Nanobody design against a Xanthocytophaga acyl carrier protein

The target was an acyl carrier protein from Xanthocytophaga: MSQILQQLREILKEHFLIQSSVVQPSKTFESDLGMSSLEFTELVVYLEDTYNIQLSDMDLSRVRNVRDLIWCVEQTVK

The starting nanobody, numbered sequentially rather than by an antibody scheme, was: QVQLVETGGGLVQAGGSLRLSCAASGSTISSYDIGWFRQAPGKEREFVATIFRDNGNTYYADSVKGRFTISRDNGKNMVYLQMHSLKPEDTAIYYCAAVEVATSRDPSEFDYWGQGTQVTVSS

Computed backbone of the complex, before any changes:
């Protein structure tokens, strides 16, 4: 299991009250997890702080589901 | 149960180009996230590129970004890796791999593997 997926589940559980069991790679942040655009922006900030990275607006524009975000973060961290 | 076979490897001079092909059988390639990995002698298998089954998003290792392009032809049940500006450090056995949903670039996350094709880049 991806360490980024585990970290994402922890952030979503603690700060957004989304249970880890529903956070699956194919689930979309908006439709499946019910997150607003503001909540998604907050999630990105948590991830940027956790990994000490900056995710570009262009990369984030391609993110719809959990897998997209995992790969976006992993690509930036190296 | 998808079966993968890579072709297109060979010897090429630095600065040259090659296109690798990954033929799928036993299942449709469109059901999988597909990755290319490579392994140089004495090194671990490393991620090169991936293409996602649902949205077609692609990701590349930093070492190949801008030089390699992954693409998919669902009609031919094929995935390709177009390689340009090849360098001696690109010399490796290249593997095509598949998984229903790729959650990391770690090779252990991919379920199905081809047997590999050798790419040798001479100076």
């Amino acid at each position: 299991m991806s360490q980024i997926l585990q970290q994402l589940r922890e952030i979503l559980k603690e700060h957004f009250l989304i249970q880890s069991s529903v956070v699956q790679p194919s689930k979309t942040f908006e439709s499946d997890l019910g997150m607003s655009s503001l909540e998604f922006t907050e999630l990105v900030v948590y991830l940027e702080d956790t990994y000490n990275i900056q995710l570009s607006d262009m990369d984030l524009s391609r993110v719809r589901n959990v897998r997209d975000l995992i790969w976006c973060v992993e690509q930036t961290v190296k | 149960q998808v079966q993968l076979v890579e072709t297109g490897g060979g010897l090429v001079q630095a600065g040259g180009s090659l296109r690798l092909s990954c033929a799928a059988s036993g299942s449709t390639i469109s059901s999988y996230d597909i990755g290319w990995f490579r392994q140089a002698p004495g090194k671990e298998r490393e991620f090169v590129a991936t293409i996602f089954r649902d949205n077609g998003n692609t990701y590349y290792a930093d070492s190949v970004k801008g030089r390699f392009t992954i693409s998919r032809d669902n009609g031919k049940n094929m995935v390709y890796l177009q390689m340009h500006s090849l360098k001696p450090e690109d010399t490796a056995i290249y593997y095509c791999a598949a998984v229903e949903v790729a959650t990391s670039r770690d090779p252990s996350e991919f379920d199905y593997w081809g047997q590999g094709t050798q790419v040798t880049v001479s100076s």

All structures and effects described here are a model's predictions, and none was verified by experiment.

In terms of predicted binding, R53→N in the binder's CDR2 was neither a gain nor a loss relative to the parent, meaning the best design so far. The arginine had sat near the target's R67, positive charge against positive charge, while asparagine only grazed it. Removing that apparent repulsion bought nothing, and R53 stayed.

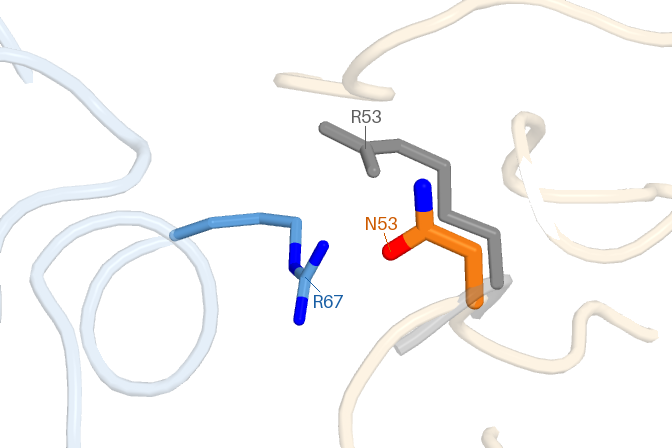
Close-up of R53→N and target R67, with the old side chain in gray, the new one in orange and the target's residues in blue. The close-ups each come from a single predicted structure, whose polar contacts are dashed; a bond that most other predictions lack is treated as absent in the text.

When S104→A was introduced into CDR3, modelled binding was essentially unchanged. Serine had only brushed the target's S2, W71 and E74, and alanine still brushed W71 and E74. The hydroxyl seemed to contribute little, and the swap was not kept.

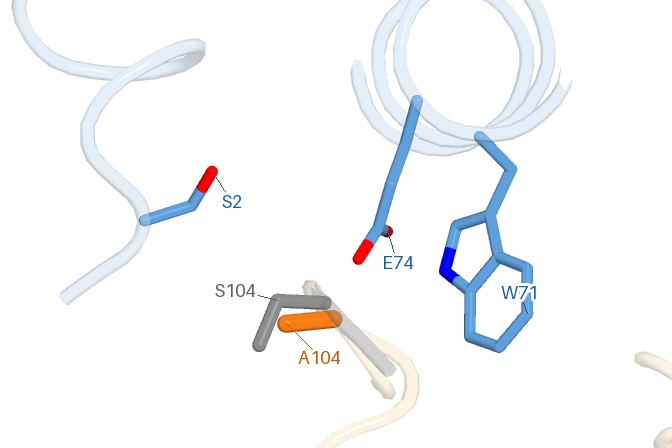
Close-up of S104→A with target S2, W71 and E74.

The predicted grip of the R105→S candidate tightened. This CDR3 arginine had lain against the target's W71, E74 and Q75, with a salt bridge and a backbone hydrogen bond to E74. Serine kept the W71 packing and the backbone bond, and traded the salt bridge for a side-chain hydrogen bond. A short polar residue may have reached E74 without the cost of immobilizing a long, flexible one. This candidate became the parent.

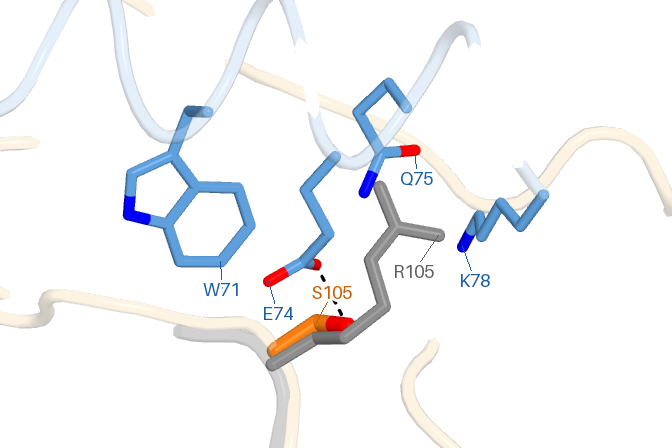
Close-up of R105→S with target W71, E74, Q75 and K78.

After S105→P, the binder was expected to hold the target more loosely than the parent did. Proline rested against the target's W71, E74 and Q75, but with neither a hydroxyl nor a backbone NH, it lost the hydrogen bonds to E74. Elsewhere, binder Y60 gained a backbone hydrogen bond to target Q75, while binder D33 and Y59 stopped packing on target R67 and Q75, respectively. The bonds to E74 were probably worth more than the new contacts, and S105 stayed.

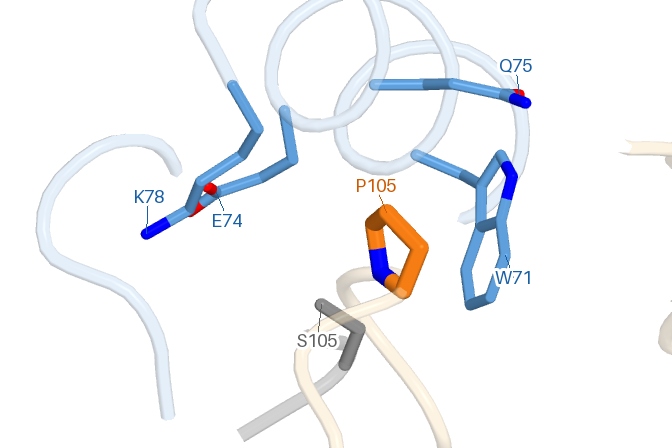
Close-up of S105→P with target W71, E74, Q75 and K78.

For computed binding, F52→W in CDR2 was a large step backward. Phenylalanine had packed against both R67 and W71 of the target. With tryptophan, no reliable bound arrangement emerged, so there were no new contacts to read. The larger ring may not have fitted.

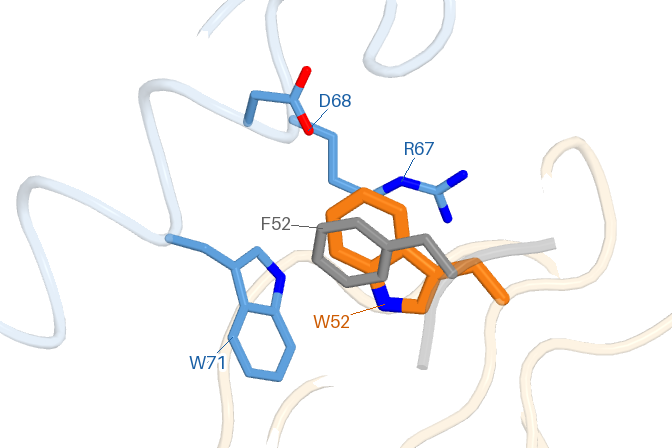
Close-up of F52→W with target R67, D68 and W71.

When T50→Y was introduced into CDR2, predicted binding was greatly weakened. Threonine had sat against the target's W71, and the tyrosine candidate could not be placed on the target with confidence. Crowding by the much bulkier side chain was a plausible cause, and T50 stayed.

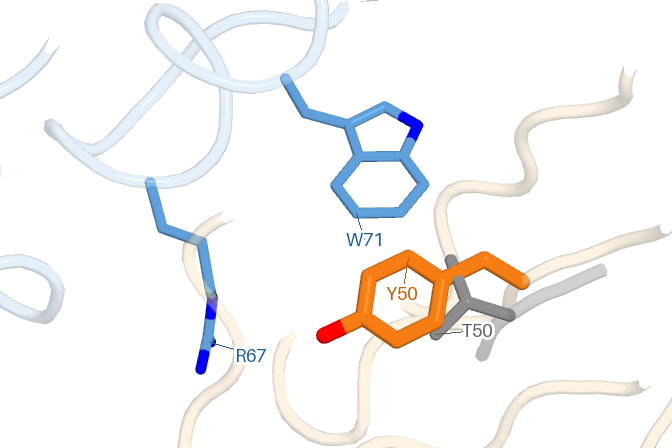
Close-up of T50→Y with target R67 and W71.

With V101→I in CDR3, the modelled grip tightened. Valine had packed on the target's P25 and R67; isoleucine kept both and also reached S26. The extra carbon presumably filled space along this target loop, outweighing the loss of a backbone hydrogen bond between binder T103 and target S2. The swap was carried forward.

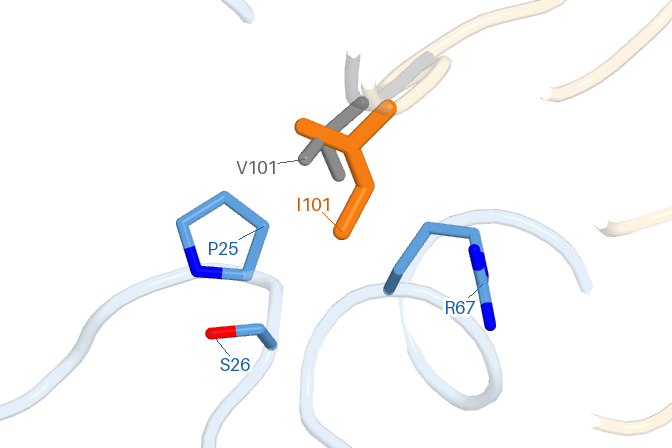
Close-up of V101→I with target P25, S26 and R67.

After T103→I, also in CDR3, the binder was predicted to hold on more tightly than the parent. Threonine had rested on the target's P25, whereas isoleucine covered S2 as well. A longer, nonpolar side chain appeared to suit the surface between the proline ring and the target's N-terminus. I103 joined S105 and I101 in the parent.

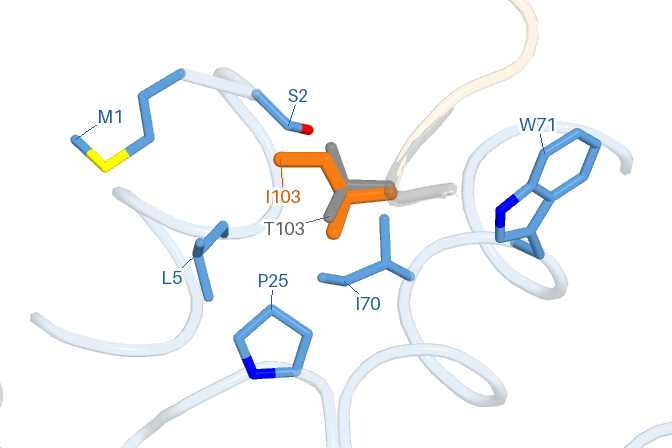
Close-up of T103→I with target M1, S2, L5, P25, I70 and W71.

In terms of expected binding, F52→Y fell far behind the parent. Tyrosine adds only a hydroxyl to the ring that had packed on the target's R67 and W71, yet the model found no dependable complex. The site may have had neither room nor a partner for that polar group.

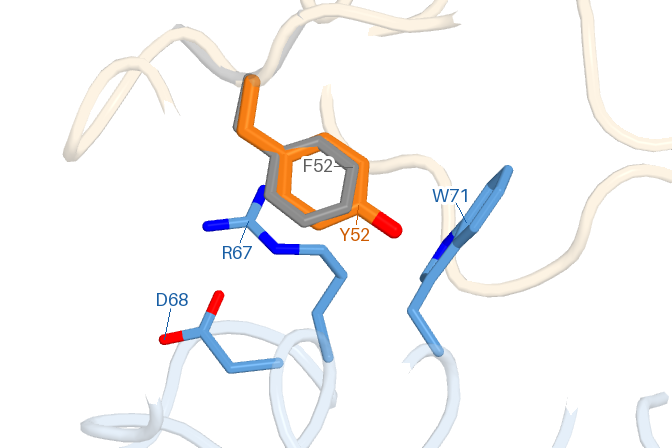
Close-up of F52→Y, laid onto the parent's pose, with target R67, D68 and W71.

When F52→R was introduced, computed binding was severely weakened, again without a trustworthy placement. Arginine can stack on tryptophan, but here it would have replaced a nonpolar ring with a positive charge beside the target's R67, probably a poor trade.

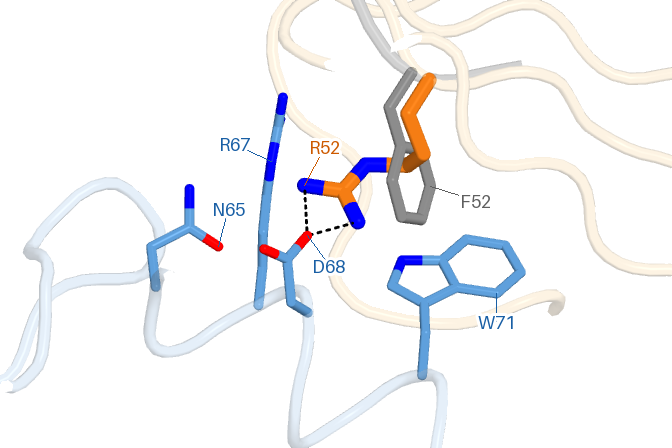
Close-up of F52→R with target N65, R67, D68 and W71.

The predicted grip of the F52→S candidate loosened sharply. Serine hardly reached the target's R67 and no longer met W71, and binder A102 also lost its packing on W71. Removing the ring seemed to leave a gap that affected CDR3 too.

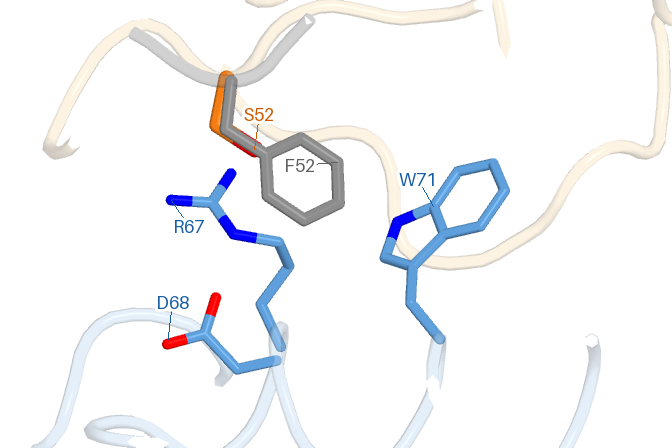
Close-up of F52→S with target R67, D68 and W71.

After F52→L, the modelled hold was far looser than the parent's. Leucine still packed on the target's R67 and W71. However, binder D54 lost a hydrogen bond to target N65, binder I101 left target S26, and binder R53 came close to the like charge of R67. Taken with the other swaps here, this suggested that the site needed phenylalanine's particular flat, nonpolar shape. F52 stayed.

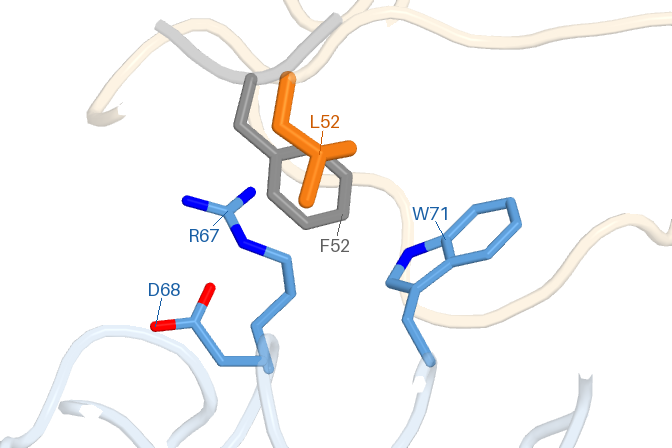
Close-up of F52→L with target R67, D68 and W71.

For predicted binding, N55→Y in CDR2 was neither a gain nor a loss. Asparagine's hydrogen bond to the target's D68 gave way to tyrosine packing on the target's R64. These may have been of similar value, and the parent kept N55.

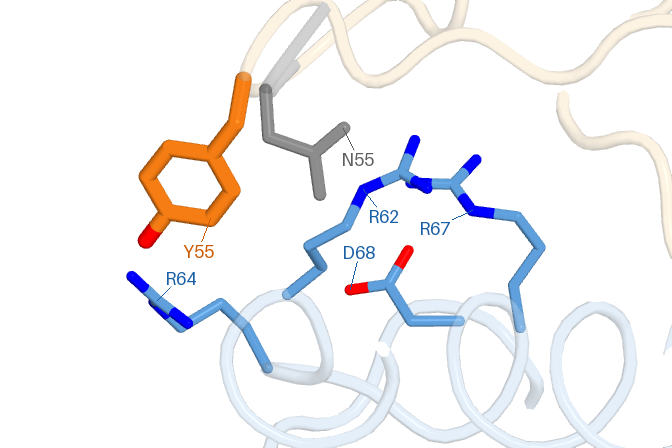
Close-up of N55→Y with target R62, R64, R67 and D68.

When D33→Q was introduced into CDR1, expected binding was greatly weakened. Aspartate had formed a salt bridge with the target's R67, while the longer, neutral glutamine only skimmed R67 and W71. Binder T58 also lost its backbone hydrogen bond to target R62, and binder A102 its packing on W71. The charge pair likely helped seat the wider interface, and D33 stayed.

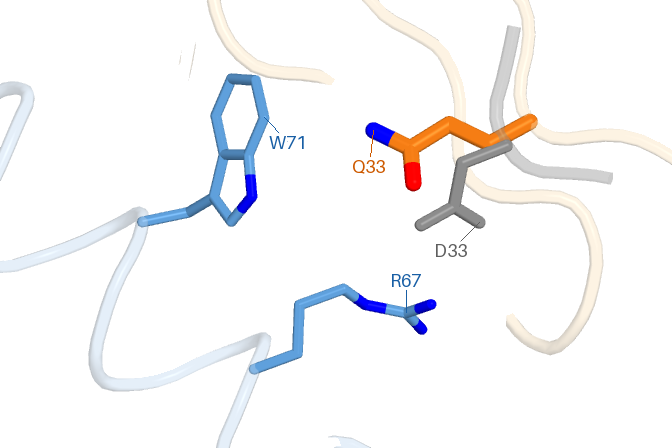
Close-up of D33→Q with target R67 and W71.

With T50→D, the computed grip loosened. Aspartate packed on the target's W71 as threonine had, and binder R53 came near target R67. A carboxylate was probably a poorer neighbor for the tryptophan ring than threonine's methyl group, and the swap was dropped.

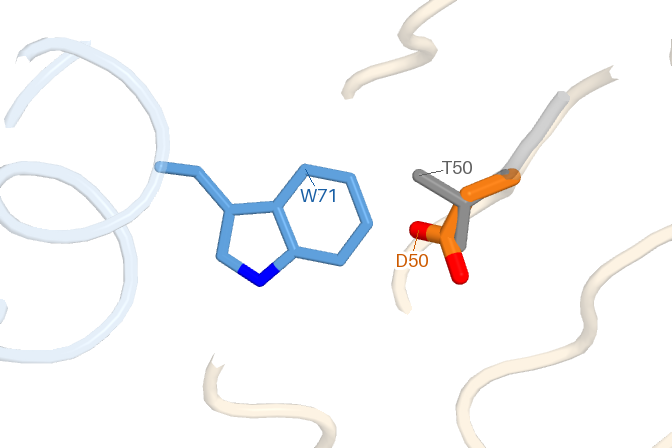
Close-up of T50→D with target W71.

After T50→N, the binder was predicted to hold on more loosely than the parent. Packing on the target's W71 persisted, so the contacts did not explain the decline. Because asparagine is neutral, charge alone could not account for the results here; threonine's compact, partly nonpolar shape may have mattered. T50 stayed.

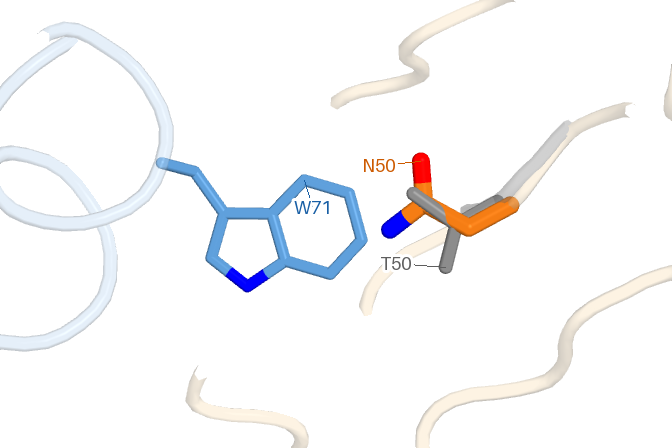
Close-up of T50→N with target W71.

The best design overall carried V101→I + T103→I + R105→S, all in CDR3. It was predicted to bind far better than the starting nanobody, although its modelled interface was only moderately confident.

Its sequence was: QVQLVETGGGLVQAGGSLRLSCAASGSTISSYDIGWFRQAPGKEREFVATIFRDNGNTYYADSVKGRFTISRDNGKNMVYLQMHSLKPEDTAIYYCAAVEIAISSDPSEFDYWGQGTQVTVSS

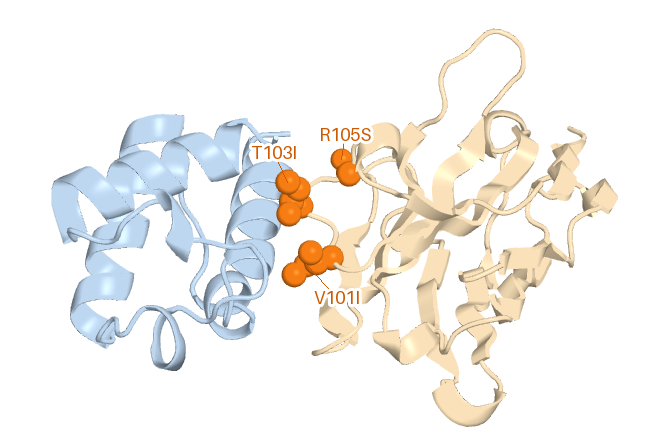
The whole final complex, with the target in pale blue, the binder in pale orange and the side chains that differ from the start as orange spheres.

The predictions favored a binder built around the target's helical residues R67 and W71. Binder F52 packed on both, D33 and D54 paired with R67, and F47, T50, Y59, A102 and S105 surrounded W71. In CDR3, they favored branched nonpolar side chains at 101 and 103 against the target's P25, S26 and S2, and a small hydrogen-bonding residue at 105, where serine ultimately engaged target E74 and K78. Binder positions 53, 55 and 104 each tolerated the swap tried, without benefit. The predictions argued against replacing phenylalanine at 52, removing the acid at 33, putting a bulky or more polar residue at 50, and placing proline at 105.